Designing a nanobody against an RNA-binding S4 domain protein

The target is an RNA-binding S4 domain-containing protein from Rhodobacterales, possibly a single domain of it: MSQEARLRVDKWLWQARFFKTRGLAAELVGSGQLRLNGAHVRKAAQVVKPGDTLTFPQGGRIRVIRVLGIGTRRGPAPEAQALYHDLTPEVPRDPAAPAAGPAPSRRERDRARALKRSALE

The starting nanobody, numbered sequentially along its chain: QVQLVETGGGLVQAGGSLRLSCATSGFTFNIILQGWYRQAPGKERELVASIFRDGYAAYADSVKGRFTISRDNAKNTISLEMNSLKPDDTAVYYCNIYQILYFGEENWGQGTQVTVSS

A model of the two together, with the target as the first chain:
């Protein structure tokens, strides 16, 4: 049914069960940490439609979610999961095995940037 | 250390075309999306086009149908083909990469000027 092709992003996030309440979803949207198709969302009234991709922090990781549909209610989990395609990158099982070697940790990366800044002075 | 270098900017008459390129060098991990932003004088920087890890591309309404983003993974580049340029497209264009190490981190190029005369 194409009658509900758009929905406020905070309501959609709640409907799709990424957040337990609309208040929590609205809080995320208001924080500026949500991106729609790569752009930071500024407006609380921002809407989404099928084909849009959302990027946001949730559950200690960054989620990458493509909207497949707009529901009519916050249904059970299988119904909610049908509203999107989860594109969140998987963490490598063995950090030492990547083709170019393991990615540096956040702490290691932060240290490298700090050393680089001091070296450029 | 990730570096992004934009090329291809310049002066062009309205209706003309330009192709921007962005070369990425250095270490990357879990790239989520890459994109082109632009900033005109006195305006906020805005997303023009983005391309996600799976190849899906998204565009600002103002450029849809005129601009095409593409990626060449063998050359570590993304490009922006800009057709039917308008004076309103005049801006500094920036390349951007968004990747995840522990949480999201952005890296930006220095920008390339695009000027569209009427």
């Amino acid at each position: 049914m194409s009658q509900e092709a758009r929905l406020r992003v905070d309501k959609w996030l709640w409907q799709a069960r990424f957040f337990k309440t609309r208040g929590l979803a609205a809080e995320l949207v208001g924080s500026g940490q949500l991106r729609l198709n790569g752009a930071h969302v500024r407006k609380a009234a921002q809407v989404v439609k099928p084909g849009d991709t959302l990027t946001f922090p949730q559950g200690g990781r960054i989620r990458v979610i493509r909207v497949l549909g707009i529901g009519t209610r916050r249904g059970p989990a299988p119904e909610a999961q049908a509203l999107y395609h989860d594109l969140t990158p998987e963490v490598p099982r063995d950090p030492a095995a990547p083709a170019a070697g393991p990615a540096p940790s956040r702490r290691e990366r932060d240290r490298a940037r700090a050393l680089k800044r001091s070296a450029l002075e | 250390q990730v570096q992004l270098v934009e090329t291809g900017g310049g002066l062009v008459q309205a209706g003309g075309s330009l192709r921007l390129s962005c070369a990425t060098s250095g270490f990357t991990f879990n790239i989520i999306l890459q994109g082109w932003y632009r900033q005109a004088p006195g305006k906020e920087r805005e997303l023009v086009a983005s391309i996600f890890r799976d190849g899906y591309a998204a565009y600002a309404d103002s450029v849809k149908g005129r601009f095409t983003i593409s990626r060449d993974n063998a050359k570590n580049t993304i490009s922006l083909e800009m057709n039917s340029l308008k004076p309103d497209d005049t801006a500094v264009y920036y390349c951007n990469i968004y990747q995840i190490l522990y949480f999201g981190e952005e890296n930006w190029g220095q920008g390339t000027q695009v000027t569209v005369s009427s």

All structures and binding outcomes here are computed predictions, not measurements.

1. Is the predicted interaction with the target reinforced by Glu106His? Result: No, it is likely much undermined. In the starting design, binder Glu106 in CDR3 forms a salt bridge with target Arg35. Histidine lacks the negative charge, which may explain why no reliable complex emerges. The starting design remains the template, the best so far and the basis for the next replacement.

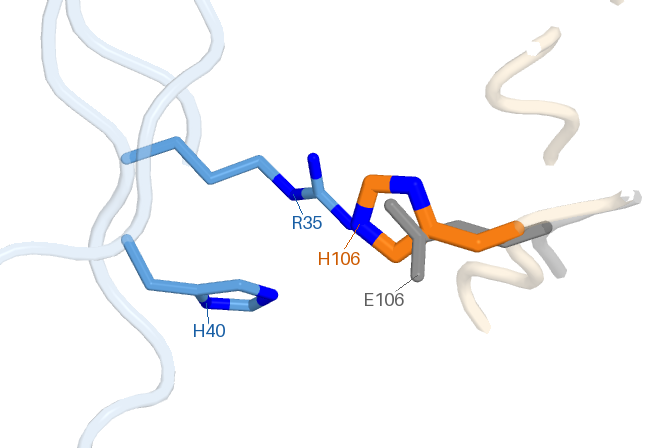
Glu106His near target Arg35 and His40, with the old side chain gray, the new one orange and target residues blue. Only one of the repeated predictions is pictured each time, with dashes for its possible hydrogen bonds; some don't hold up in repeat predictions, and the text doesn't count them.

2. Were the binder to carry Ile32Gln/Asp54Trp, how would it fare against the template? Result: Likely far worse. Binder Ile32 in CDR1 rests against target Thr55 and Val64, while Asp54 in CDR2 pairs with target Arg66. With a hydrophobic side chain made polar and a charge removed, the binder finds no convincing pose. Either replacement could be responsible.

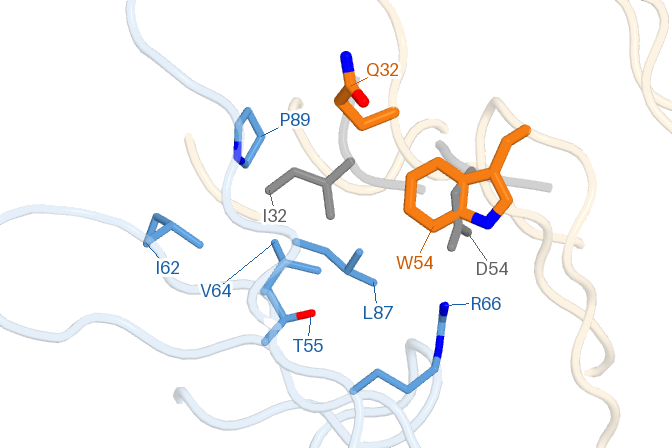
Ile32Gln/Asp54Trp with target Thr55, Val64 and Arg66.

3. True or false: Tyr56Val/Leu101Arg would boost the binder's predicted affinity. Result: True, modelled affinity goes up. In CDR2, Val56 gives up the tyrosine's hydrogen bond to the backbone of target Gly51 but still lies against target Arg66. In CDR3, Leu101 has no lasting contact, whereas Arg101 makes a salt bridge with target Asp94. That charge pair could help, but the pose also shifts and neither replacement is tested alone. This design becomes the template.

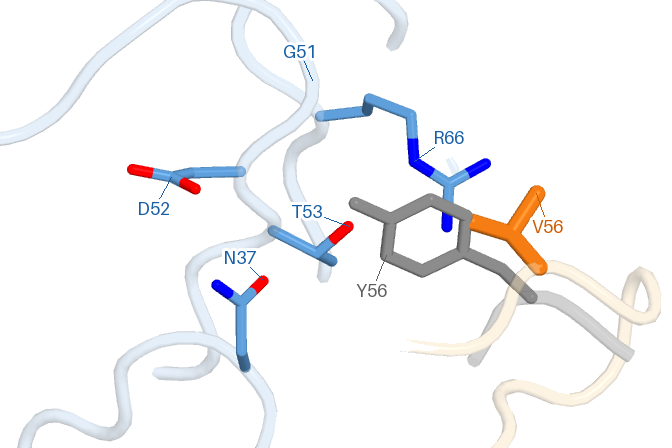
Tyr56Val with target Gly51, Thr53 and Arg66.

4. Is this binder improved by Phe29Asp? Result: It appears not; predicted binding hardly changes. In the current template, this CDR1 position has no steady hold on the target, and aspartate adds none. As the pose shifts, binder Ile100 gains contact with target Val91 and binder Ile32 loses target Pro89, changes that may offset each other. Phe29 stays.

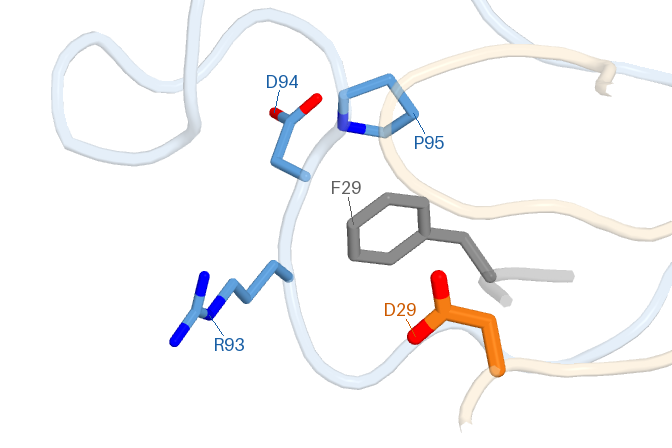
Phe29Asp near target Arg93, Asp94 and Pro95.

5. Is the target expected to be bound less tightly after Asp54Glu? Result: Yes, much less tightly in the prediction. Glutamate keeps the negative charge, yet the salt bridge to target Arg66 disappears and the new side chain only grazes target Leu87. One extra methylene seems enough to misplace the carboxylate, so reach probably matters here as well as charge.

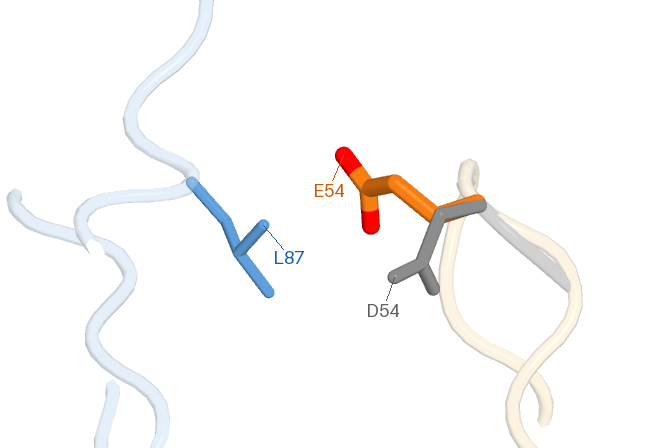
Asp54Glu beside target Leu87.

6. Does the Tyr98Trp/Glu106Gly variant outperform the template in modelled binding? Result: No, it is predicted to underperform badly. Binder Tyr98 in CDR3 lies against target Arg35 and Thr55, and Glu106 pairs with the same arginine. Enlarging the ring while removing the acid leaves no dependable complex. The result fits the need for Glu106 suggested by design 1, although tryptophan may also do harm.

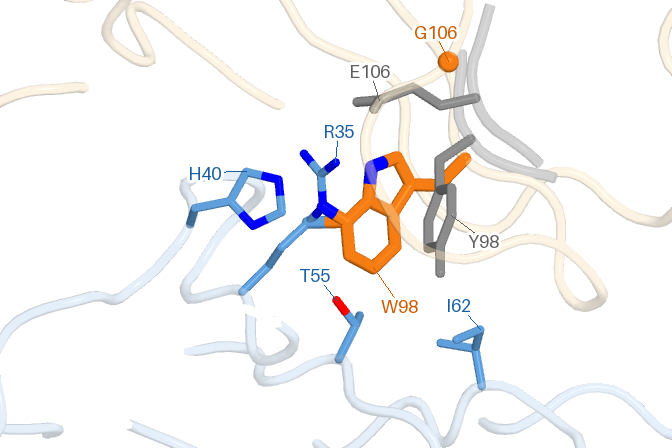
Tyr98Trp/Glu106Gly with target Arg35, His40, Thr55 and Ile62.

7. Is Phe52Trp likely to reinforce the interaction? Result: No, it likely undermines it severely. Binder Phe52 in CDR2 sits against target Asn37 and Thr53, and with tryptophan the binder cannot be placed with confidence. The larger double ring may fit poorly on a surface that suits phenylalanine.

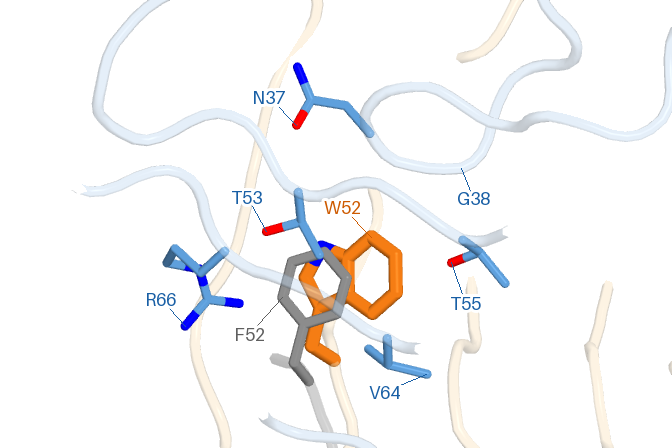
Phe52Trp with target Asn37, Thr53, Thr55 and Val64.

8. How would a binder carrying Phe29Gly fare relative to the template? Result: Likely on par. Neither residue keeps a contact with the target. Since both adding a charge and removing the side chain leave the prediction level, position 29 seems to contribute little, and the template is unchanged.

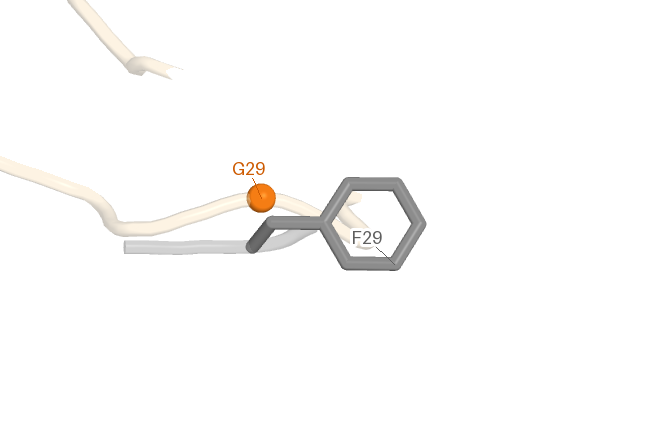
Phe29Gly, with no target residue close enough to be drawn.

9. True or false: Ala58Asn would raise the computed affinity. Result: True, it is predicted to rise. This CDR2 position touches target Asn37 both before and after. A small amide may complement that polar neighbor better than a methyl group does, but no new hydrogen bond appears and the contacts do not explain the gain. Asn58 joins the template.

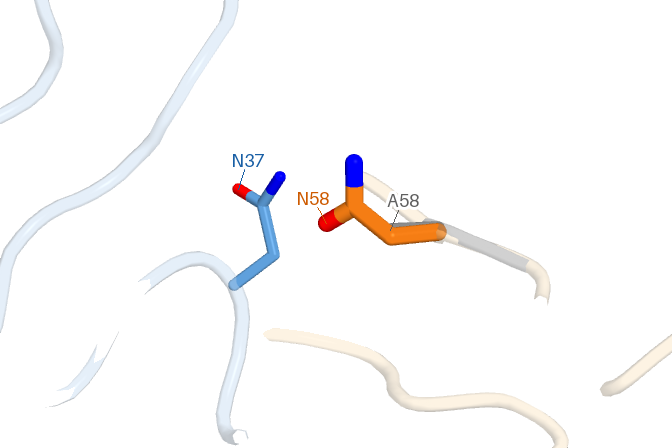
Ala58Asn beside target Asn37.

10. Does Asn30Glu/Gly104Thr improve this binder? Result: It appears not; modelled binding stays about the same. In CDR1, Glu30 leans on target Pro89 just as asparagine does. In CDR3, Thr104 loses the glycine's faint contact with target Ile62. The pose shifts, bringing binder Ile32 onto target Ile62 and taking binder Tyr98 off target Thr55. The pair is not kept.

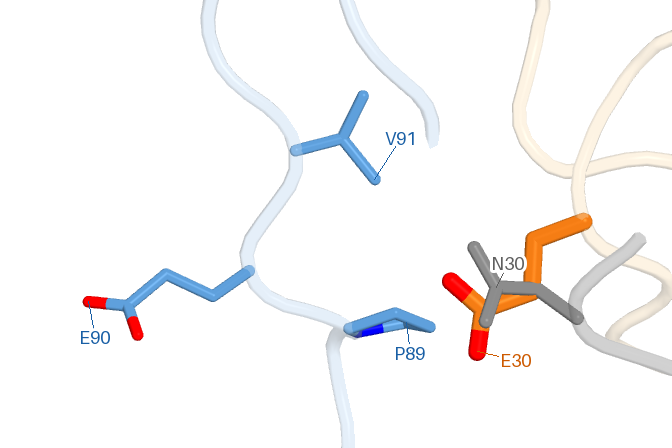
Asn30Glu with target Pro89, Glu90 and Val91.

11. Will the target be held less tightly in the model after Gly104Leu? Result: Yes, predicted binding is far weaker. Leucine settles against target Ile62, and binder Tyr98 gains a hydrogen bond to target Arg35. However, Tyr98 loses target Thr55, and the binder's framework Leu47 loses target Gly38. Since the smaller threonine is tolerated in design 10, leucine's bulk may disturb the wider fit. New contacts do not guarantee a better design.

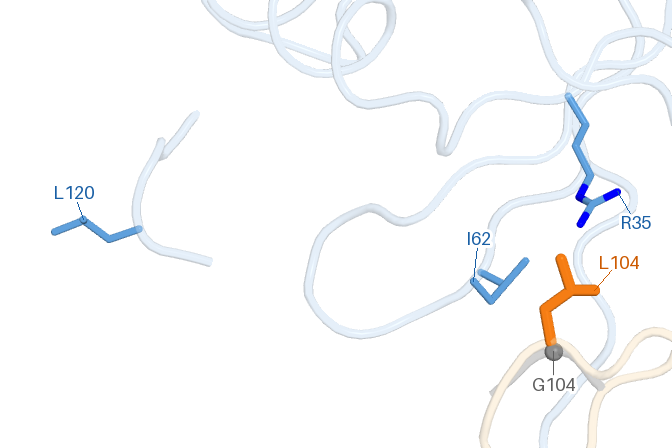
Gly104Leu with target Arg35, Ile62 and Leu120.

12. Is the Ser50Ile/Phe52Val variant predicted to outperform the template? Result: No, it is expected to underperform. In CDR2, Ile50 still touches target Asn37 but cannot make the serine's hydrogen bond to its backbone. Of the phenylalanine's target partners, now Asn37, Thr53 and Val64, Val52 keeps only Thr53. The pose shifts: binder Asp54 meets target Leu87, but binder Leu47 leaves target Gly38 and Ala39, and binder Ile32 leaves target Pro89. Both replacements could contribute.

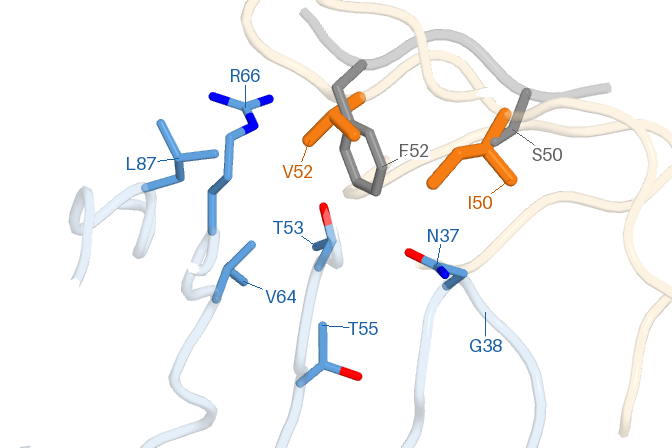
Ser50Ile/Phe52Val with target Asn37, Gly38, Thr53 and Val64.

13. Is the modelled interaction reinforced by Leu33Arg/Gly104Leu? Result: No, it is likely greatly undermined. In the template, Leu33 in CDR1 covers target Gly38 and Gly104 just brushes target Ile62, whereas the variant has no trustworthy pose. Arginine might be unwelcome near target Arg35, but Gly104Leu is already very damaging alone, so Leu33Arg cannot be judged separately.

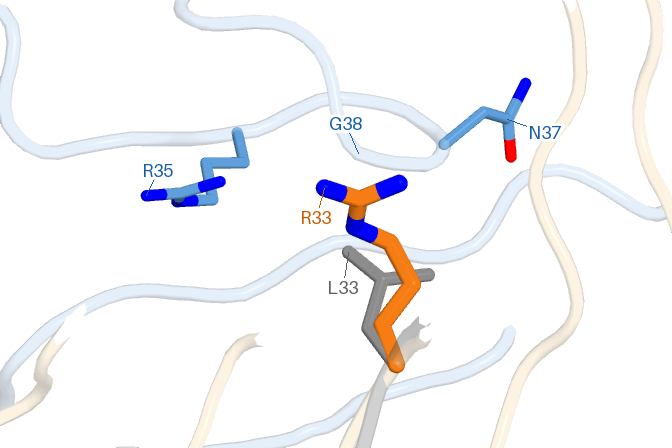
Leu33Arg with target Arg35, Asn37 and Gly38.

14. Were the binder to carry Phe52Leu, how would it compare with the template? Result: Likely much worse. Leucine is hydrophobic but lacks the flat ring that spans target Asn37, Thr53 and Val64, and no convincing complex forms. Together with the tryptophan and valine designs, this suggests that the site favors phenylalanine's particular size and shape.

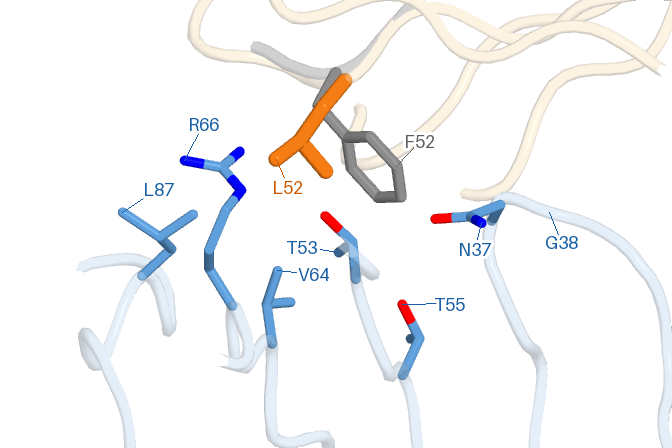
Phe52Leu with target Asn37, Thr53 and Val64.

15. True or false: Asn30Arg would increase the predicted affinity. Result: False; computed affinity stays about level. The side chain trades contact with target Pro89 for target Pro92, in the same loop. With glutamate also tolerated in design 10, position 30 seems largely indifferent to charge. Asn30 stays.

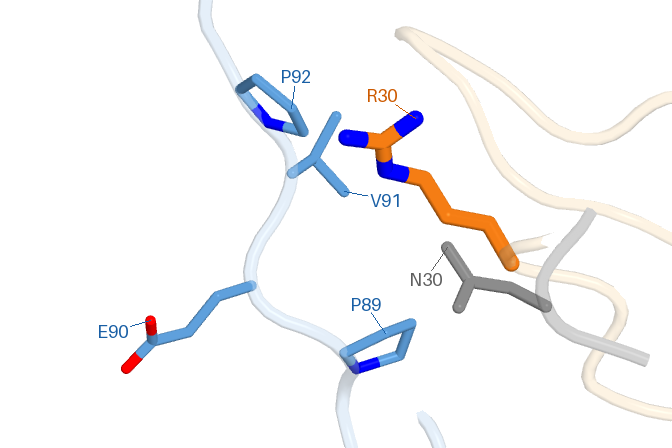
Asn30Arg with target Pro89, Glu90, Val91 and Pro92.

16. Is this binder improved by Tyr102Thr? Result: It appears not; predicted binding is essentially unchanged. Binder Tyr102 in CDR3 only skims target Asp94, and threonine has no lasting contact. The ring probably adds little, and the template stands.

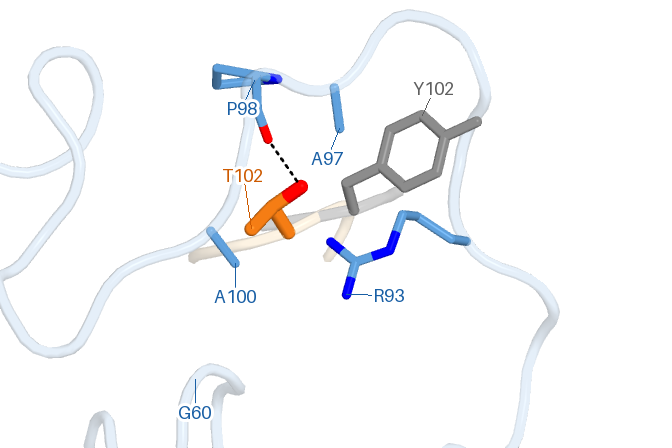
Tyr102Thr near target Gly60, Arg93, Ala97 and Pro98.

17. Is the target expected to be bound less tightly after Asn30Arg/Asn58Leu? Result: Yes, far less tightly in the model. The template's Asn30 touches target Pro89 and its Asn58 touches target Asn37, but the variant cannot be reliably positioned. Asn30Arg alone is neutral, which points to Asn58Leu. A branched hydrophobic side chain may suit target Asn37 less well than either alanine or asparagine.

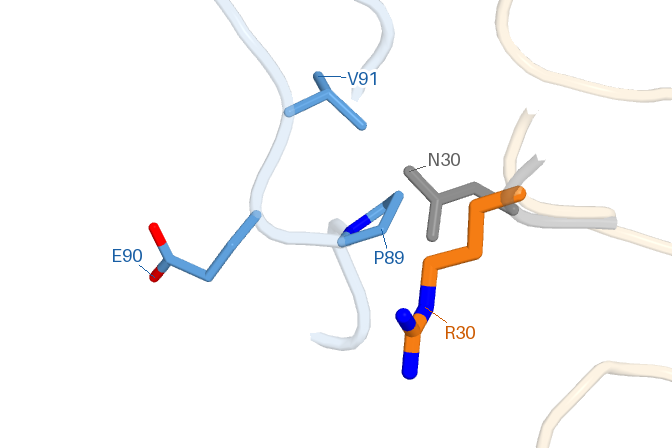
Asn30Arg near target Pro89, Glu90 and Val91.

18. Does the Ile100Ala/Tyr102Arg variant outperform the template in predicted binding? Result: Yes, it is expected to outperform. In CDR3, Ala100 keeps the isoleucine's contact with target Pro89 but gives up target Ile62 and Val91. Arg102 lightly touches target Gly60, Arg61, Ile62, Asp94 and Ala96, where tyrosine skims only Asp94. The pose shifts, and binder Ile32 moves from target Pro89 to Ile62. A smaller residue at 100 and a flexible one at 102 may let the loop settle better, but their effects are not separated. Both are kept.

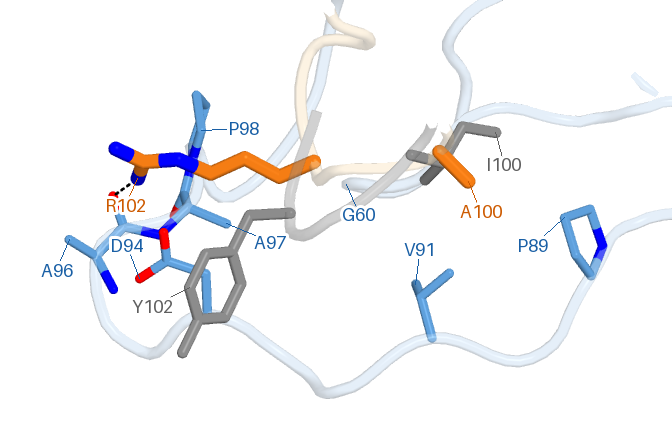
Ile100Ala/Tyr102Arg with target Gly60, Pro89, Val91, Asp94 and Ala96.

The best design carries Tyr56Val/Ala58Asn/Ile100Ala/Leu101Arg/Tyr102Arg and is predicted, with a confidently modelled interface, to bind far better than the starting nanobody: QVQLVETGGGLVQAGGSLRLSCATSGFTFNIILQGWYRQAPGKERELVASIFRDGVANYADSVKGRFTISRDNAKNTISLEMNSLKPDDTAVYYCNIYQARRFGEENWGQGTQVTVSS

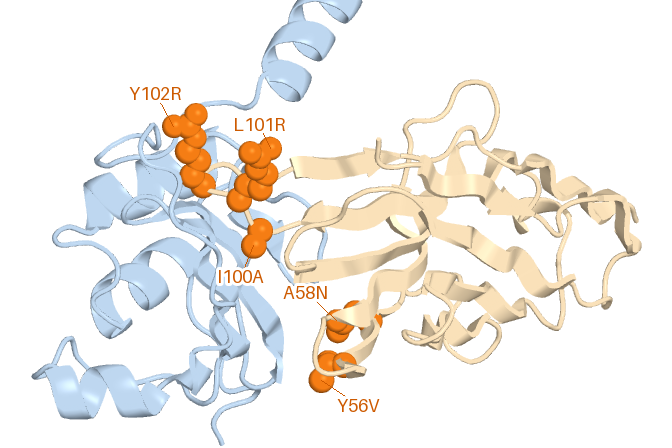
The whole final complex, with the target pale blue, the binder pale orange and side chains that differ from the start as orange spheres.

For this target, the predictions favor an acid facing each of two strand arginines: binder Glu106 for target Arg35, and binder Asp54, specifically the shorter acid, for target Arg66. Around target Asn37 they favor phenylalanine at binder position 52 and small polar residues at 50 and 58, with Ser50 hydrogen-bonding to the target backbone. The best design also keeps binder Leu33 and Leu47 over target Gly38, Ile32 on target Ile62 and Val64, and Tyr98 on target Arg35 and Thr55, although none of these is varied alone.

The models also favor Val56 with Arg101, and Ala100 with Arg102, each supported only as a pair. Neither binder arginine holds a steady salt bridge in the final complex, so their role is uncertain. Binder positions 29, 30 and 102 tolerate varied side chains. The predictions argue against losing either acid, lengthening Asp54, replacing Phe52 with a larger or non-aromatic residue, and placing leucine at 104 or, probably, at 58.